Client: The target is a DUF1508 domain-containing protein from Apibacter: MTLTNNNKKFYFEIHKYKDNLFYFNLKDEEGNIYLESDLYVRKTSCQEELKSVIRNFKNEDRFRVIQTFDKKWIFLLRDESGEIIVESPSFETKEEAISLIKNLKNLSLKTPVVDNTKIKN

The starting nanobody, numbered sequentially, is: DVQLVESGGGLVQAGGSLRLSCAASGFIFSFKNMYWGRQAPGKGREWVSFISHNGGDIAYASSVKGRFTISRDNAKNTLYLQMNNLKPEDTALYYCAKPSIHRGVVSFSWGQGTQVTVSS

Predicted complex (target, then binder):
């Protein structure tokens, strides 16, 4: 994982749950899910949270890598107010968590976003 | 691991007020958007109110808008619902809820609920 992650292409998807709730996730082109948001009652709030998360990826000191009770690893991301806005999935090693952080720091507001909330014919 | 414990319910006359609390543990409360729901006897669960993790986004079901106020205290891991001008149709079991999303699957953790009974 560590040696190959620098060149992965990531994209966000926005999803609807039960027609009235919204969330986003971050995927690679193989469909692996790397982050998932909370649920929002407004699509605009979900979209604003997505933008906020991307802006905060750039600030290295807002990430904290911690070991959990089960000896696995996660990272936390904080915004400018100190609120935690991302909790990563569990990783088996610290190096895996750091590798994902390195990739996230390269993302920008130009990162593709697929809007799956629209009705398809 | 997730525990949600509601309190503050009771019997109240129509037009009265109650304040519900939900004590949360087993997760990082300040990360999570939180919901209040209710279930009247013989009816399905009904969404009541929503508050985002930082309190910046709040929504209400139309039946309670203007009468109920959701709030949270992230330092105390506690969610609140202030209920004013209560009506008999507000009689229900009230519960707080925490959604989670894992690999595209949405699930909810619920508390046991606190009974609110509004007499006419």
């Amino acid at each position: 994982m560590t040696l190959t992650n620098n060149n992965k292409k990531f994209y966000f998807e926005i999803h609807k749950y039960k027609d009235n709730l919204f969330y986003f996730n971050l995927k690679d082109e193989e469909g692996n899910i790397y982050l998932e948001s909370d649920l929002y009652v407004r699509k605009t709030s979900c979209q604003e949270e997505l933008k906020s998360v991307i802006r905060n990826f750039k600030n290295e000191d807002r990430f904290r890598v911690i070991q959990t009770f089960d000896k696995k690893w996660i990272f936390l991301l904080r915004d400018e107010s100190g609120e935690i806005i991302v909790e990563s999935p569990s990783f088996e090693t610290k190096e895996e968590a750091i590798s994902l952080i390195k990739n996230l720091k390269n993302l920008s507001l130009k990162t593709p976003v697929v809007d799956n909330t629209k009705i398809k014919n | 691991d997730v525990q949600l414990v509601e309190s503050g319910g009771g019997l109240v006359q129509a037009g009265g007020s109650l304040r519900l609390s939900c004590a949360a543990s087993g997760f990082i409360f300040s990360f999570k958007n939180m919901y209040w729901g209710r279930q009247a006897p013989g009816k399905g669960r009904e969404w009541v109110s929503f508050i985002s993790h930082n309190g910046g986004d709040i929504a209400y079901a139309s039946s309670v808008k203007g009468r109920f106020t959701i709030s949270r205290d992230n330092a105390k891991n506690t969610l609140y619902l202030q209920m004013n001008n209560l009506k008999p149709e507000d009689t229900a079991l009230y519960y707080c809820a925490k959604p989670s999303i894992h690999r595209g699957v949405v699930s909810f953790s619920w508390g046991q609920g606190t009974q609110v009974t509004v007499s006419s």

Consultant: All structures and binding outcomes here are computed predictions, not laboratory measurements.

Client: Tag the nanobody design with Arg103 to Leu and Gly104 to Asn: better, worse or tie?

Consultant: A predicted tie, so the start remains our reference. Both CDR3 positions keep their backbone hydrogen bonds to target Glu36. Leu103 adds packing against target Ile33, and Asn104 hydrogen-bonds to target Tyr23 and Asn25, but binder Asn33 loses contact with target Tyr40, perhaps offsetting this.

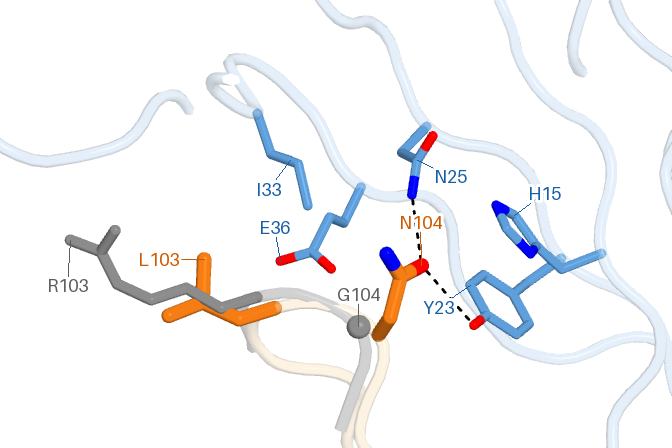
Arg103 to Leu and Gly104 to Asn, with old side chains gray, new ones orange, and target Tyr23, Asn25, Ile33 and Glu36 blue. Here and below, any dashes link polar atoms that lie close in one sampled model; the discussion ignores those that don't recur across predictions.

Client: Is Phe31 to Asn with Lys32 to His an upgrade?

Consultant: No, more of a predicted sidegrade. In CDR1, Phe31 lies against target Leu76, Ile84 and Glu87, while the smaller Asn reaches only Ile84. Either residue at 32 merely grazes target Asp38, and binder His53 gains a hydrogen bond to target Glu49.

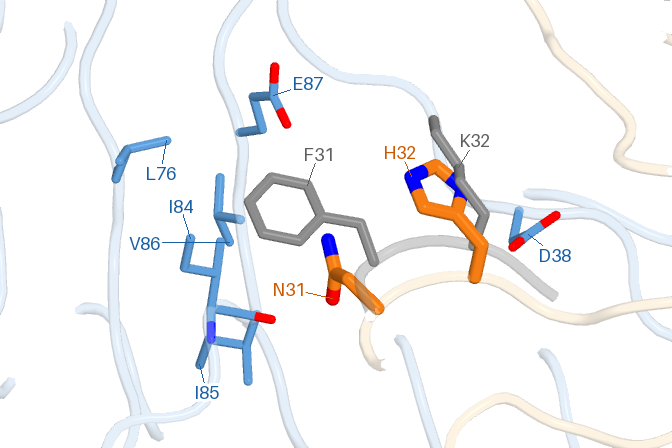
Phe31 to Asn and Lys32 to His, near target Asp38, Leu76, Ile84 and Glu87.

Client: Should I expect Asn33 to Arg with Ile101 to Val to leave binding intact, or change it?

Consultant: Expect a large change for the worse. Asn33 hydrogen-bonds to target Asp38 and the Leu39 backbone, while Ile101 rests on target Tyr23, Glu36 and Leu39. The mutant cannot be placed reliably; a long Arg may not fit where Asn does.

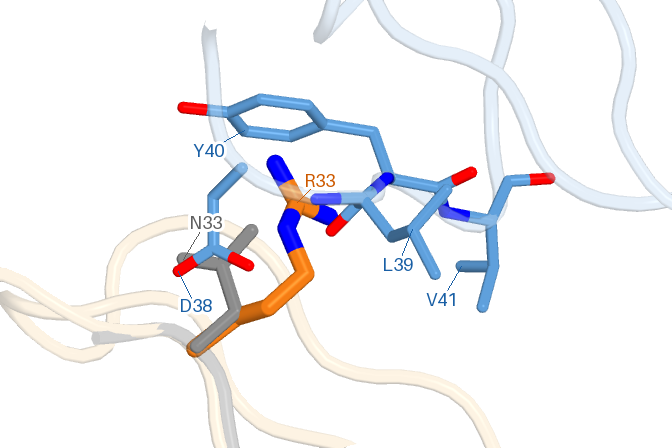
Asn33 to Arg, overlaid on the reference pose beside target Asp38, Leu39 and Tyr40.

Client: Better, worse or tie for Phe50 to Met with Ile101 to Tyr?

Consultant: Far worse in the prediction, with no dependable binding geometry. Met removes the ring that covers target Tyr40 and Val41, and Tyr may crowd Ile101's place by target Tyr23 and Leu39. Either could be responsible.

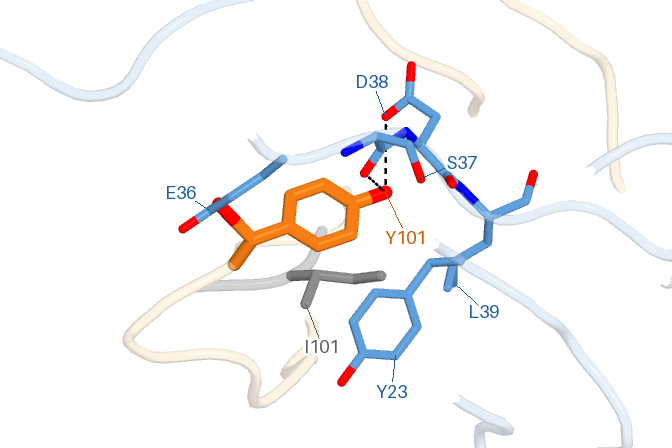
Ile101 to Tyr, with target Tyr23, Glu36 and Leu39.

Client: Is Asp57 to Leu with Gly104 to Pro an upgrade?

Consultant: No, a large predicted downgrade, with the binder's placement uncertain. Leu cannot reproduce Asp57's salt bridge to target Arg42 or its hydrogen bond to Ser45. Pro lacks an amide hydrogen and may disrupt backbone pairing with target Glu36.

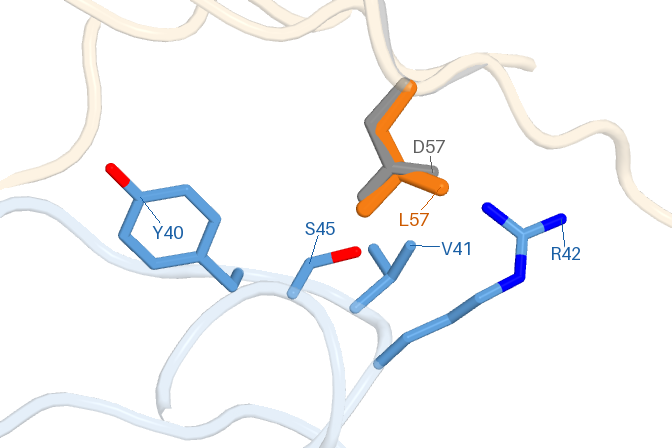
Asp57 to Leu, overlaid on the reference pose beside target Arg42 and Ser45.

Client: Would Arg103 to Tyr with Gly104 to His preserve binding or change it?

Consultant: Change it for the worse, as modelled. The original residues hold target Glu36 through their backbone. Two rings might hinder that approach, but there is no trustworthy complex to confirm it.

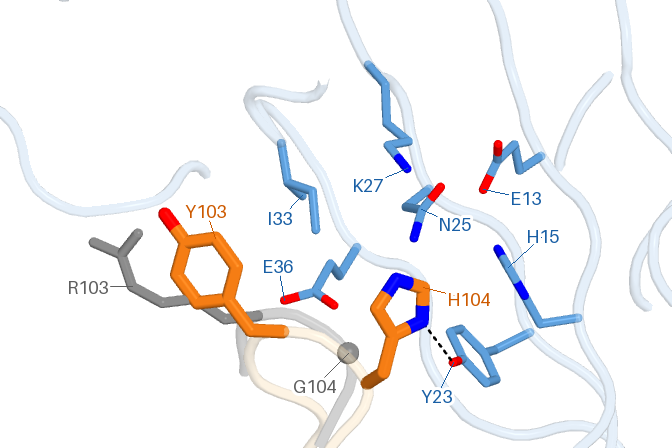
Arg103 to Tyr and Gly104 to His, near target Tyr23, Ile33 and Glu36.

Client: How would you tag Gly104 to Val with Val106 to Ile?

Consultant: Predicted far worse, with no settled arrangement. Gly104 bonds to target Glu36, and Val106 touches target Tyr17. Branching next to the backbone at 104 may distort the loop, though the larger Ile could also contribute.

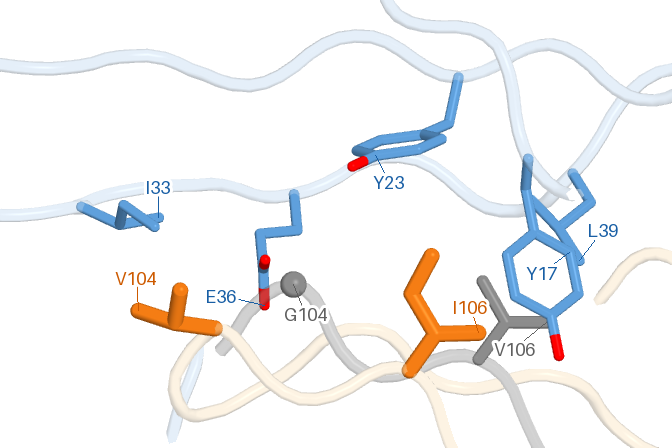
Gly104 to Val and Val106 to Ile, near target Tyr17, Tyr23 and Glu36.

Client: Is Phe31 to Asn with Lys32 to Asn an upgrade?

Consultant: No, a computed sidegrade. Asn31 again keeps only the contact with target Ile84, and Asn32, like Lys, just brushes target Asp38. The ring at 31 appears dispensable.

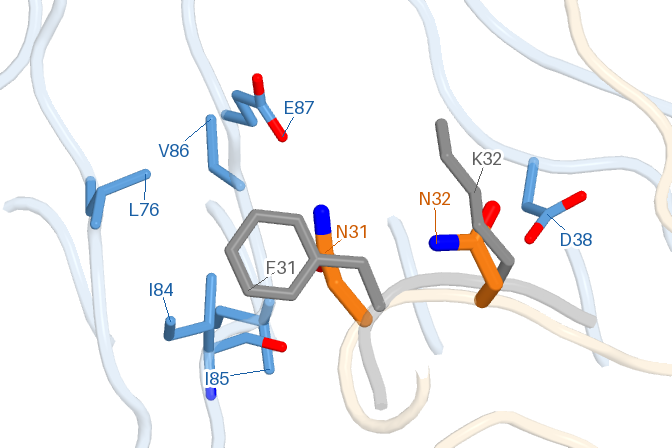
Phe31 to Asn and Lys32 to Asn, near target Asp38, Leu76 and Ile84.

Client: Should binding stay intact after Ile28 to Asn with Tyr35 to Asp?

Consultant: No, expect it to be much worse. Ile28 has no consistent target contact, but Tyr35 leans on target Leu21 and hydrogen-bonds to the Leu39 backbone. A short, charged Asp probably does neither, although the new contacts are unresolved.

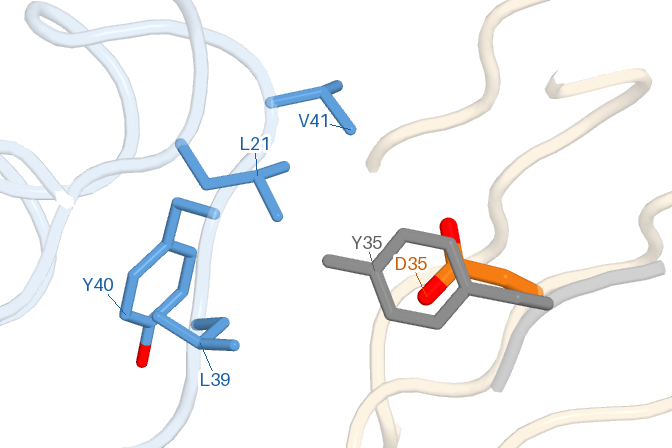
Tyr35 to Asp, with target Leu21 and Leu39.

Client: Tag Asn33 to Tyr with Ile101 to Val.

Consultant: Far worse, by prediction, and without a credible docked structure. Bulky Tyr may break Asn33's close pairing with target Asp38 and Leu39. Val also shortens the side chain facing target Tyr23, so this design cannot separate the two effects.

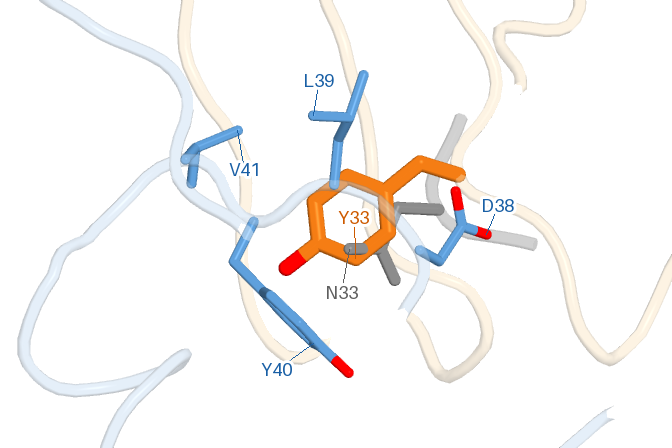
Asn33 to Tyr, with target Asp38, Leu39 and Tyr40.

Client: Is Phe31 to Tyr with Phe108 to Asn an upgrade?

Consultant: No, a steep predicted downgrade, leaving the interface undefined. Since position 31 tolerates losing its ring, I suspect the loss of Phe108's hydrophobic contact with target Tyr17 and Leu39, without ruling out Tyr31.

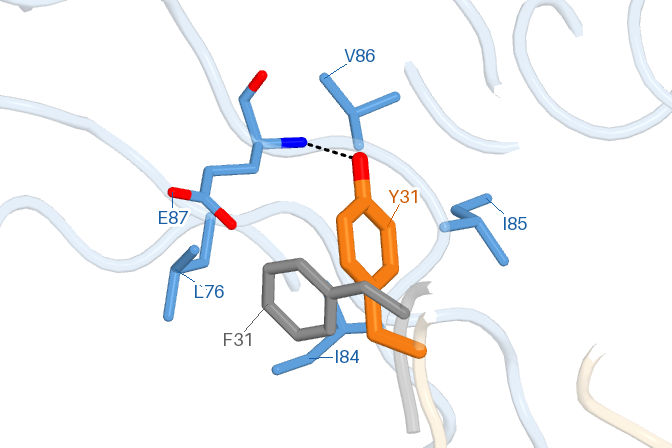
Phe31 to Tyr, with target Leu76, Ile84 and Glu87.

Client: Should I expect Phe31 to Asn with Phe50 to Tyr to change binding?

Consultant: Yes, expect a change for the better, and both mutations enter the reference. Asn31 retains only target Ile84, while Tyr50 covers target Tyr40 and Val41 as Phe does. The earlier ties with Asn31 point toward Tyr50 or the combination, but the contacts do not explain the gain.

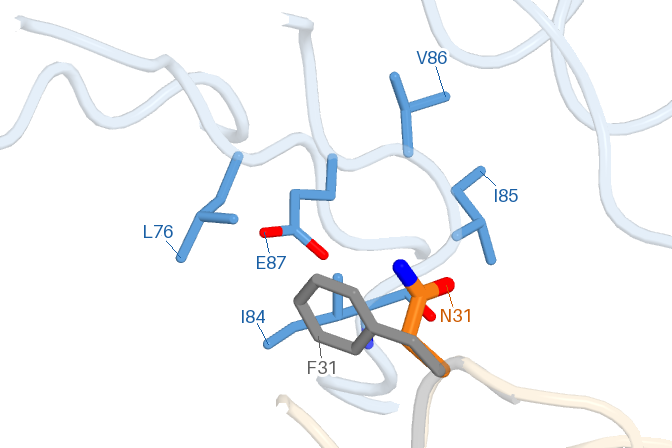
Phe31 to Asn, with target Leu76, Ile84 and Glu87.

Client: Against that reference, is Pro99 to Ala with Val106 to Pro better, worse or a tie?

Consultant: Better, as predicted by the modelling, so both carry forward. Position 99 still meets target Leu39, and 106 still meets target Tyr17 and Leu39. Elsewhere, binder Lys32 gains a salt bridge to target Asp38, and binder His53 settles against target Glu49. Relocating the proline may reshape CDR3 and adjust how the nanobody sits.

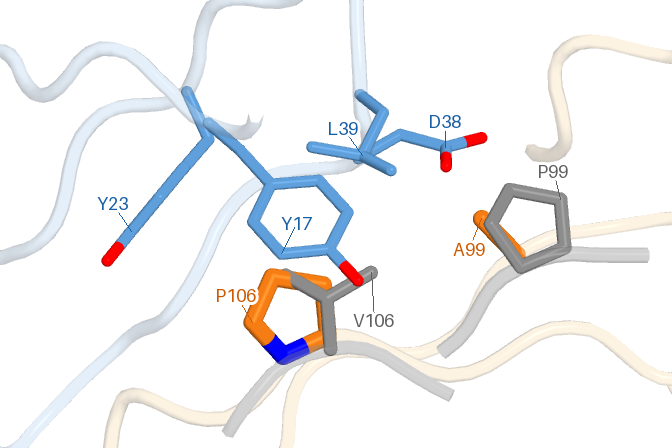
Pro99 to Ala and Val106 to Pro, near target Tyr17, Asp38 and Leu39.

Client: Is Tyr50 to Phe with Ile101 to Val an upgrade?

Consultant: No, a modelled sidegrade, so the reference stands. Phe50 keeps target Tyr40 and Val41, and Val101 keeps target Tyr23, Glu36 and Leu39. The hydroxyl seems unnecessary here, and tolerance of Val101 suggests that replacing Asn33 drives the two earlier losses involving it.

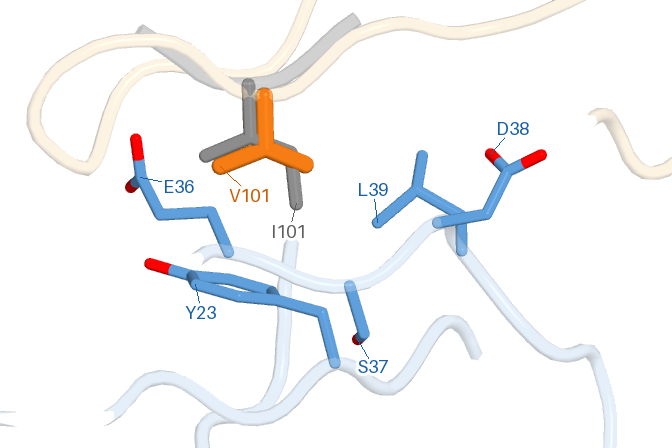
Ile101 to Val, with target Tyr23, Glu36 and Leu39.

Client: Would Asn31 to Ser with Lys32 to His leave binding intact, or change it?

Consultant: Leave it about intact, in the prediction. Position 31 shifts from target Ile85 to Ile84, and His32 gives up the salt bridge, only skimming target Asp38 and Glu87. Binder Ile28 picks up target Leu76, possibly compensating.

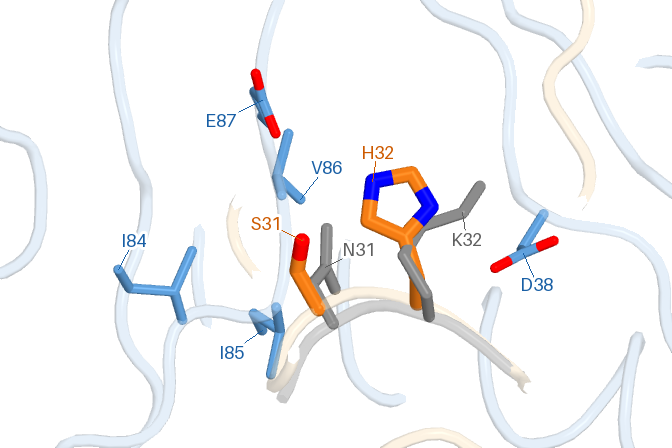
Asn31 to Ser and Lys32 to His, near target Asp38, Ile84, Ile85 and Glu87.

Client: Which tag fits Asp57 to Glu with Phe108 to Tyr?

Consultant: Far worse, as computed. Yet Glu57 keeps the salt bridge to target Arg42 and hydrogen bond to Ser45, Tyr108 still touches target Leu39, and binder Ile28 gains target Leu76. These contacts do not account for the drop; the longer acid might be strained, or the new hydroxyl poorly accommodated.

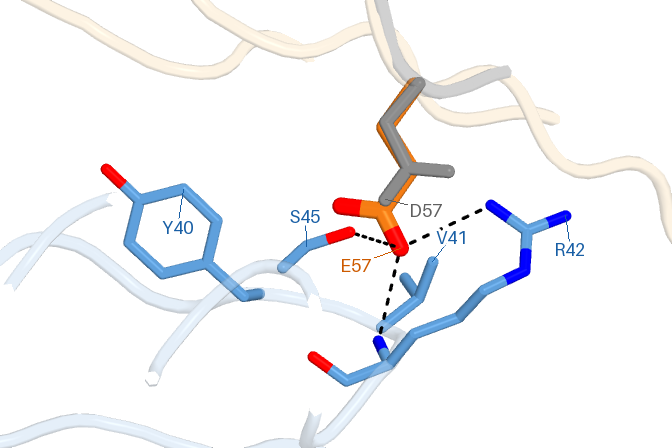
Asp57 to Glu, with target Arg42 and Ser45.

Client: Is His53 to Lys with Gly104 to Asn an upgrade?

Consultant: No, a predicted sidegrade. Lys53 replaces a hydrogen bond and packing at target Glu49 with a salt bridge. Asn104 keeps the backbone bonds to target Tyr23 and Glu36, adding hydrogen bonds to Tyr23 and Asn25. Packing also increases at target Tyr23 and Asp38, but the cost of stripping water from polar groups may cancel the benefit.

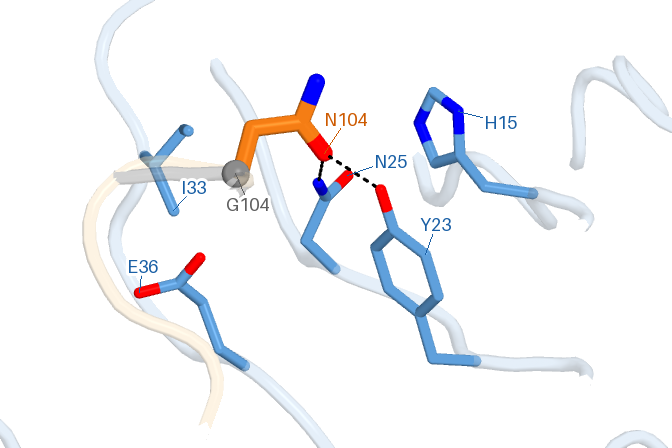
Gly104 to Asn, with target Tyr23, Asn25 and Glu36.

Client: Which design is best overall?

Consultant: The one combining Phe31 to Asn, Phe50 to Tyr, Pro99 to Ala and Val106 to Pro. It is predicted to be far better than the start, with moderate confidence in its interface. Its sequence is: DVQLVESGGGLVQAGGSLRLSCAASGFIFSNKNMYWGRQAPGKGREWVSYISHNGGDIAYASSVKGRFTISRDNAKNTLYLQMNNLKPEDTALYYCAKASIHRGVPSFSWGQGTQVTVSS

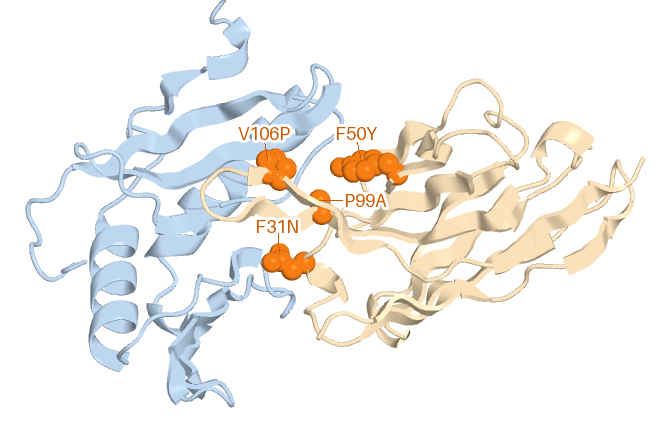
The final complex, with the target pale blue, the binder pale orange and side chains that differ from the start as orange spheres.

Client: What does this target want from a binder?

Consultant: The predictions favor backbone hydrogen bonding along target Glu36 to Arg42, surrounded by hydrophobic packing. On the binder, that means Asn33 and Tyr35 reaching the backbone of target Leu39, with Ala99, Ile or Val at 101, Pro106 and Phe108 gathered around that residue. They also favor Tyr or Phe at 50 over target Tyr40 and Val41, Asp57 facing target Arg42 and Ser45, and Gly or Asn at 104 beside target Glu36.

Binder positions 31, 32, 53 and 103 accept some variation, though extra contacts need not improve predicted binding. The predictions discourage bulky residues at 33, Asp at 35, Met at 50, Tyr at 101, Pro, Val or His at 104, and replacing Asp57 or Phe108. Because the mutations come in pairs, each of those warnings is an inference.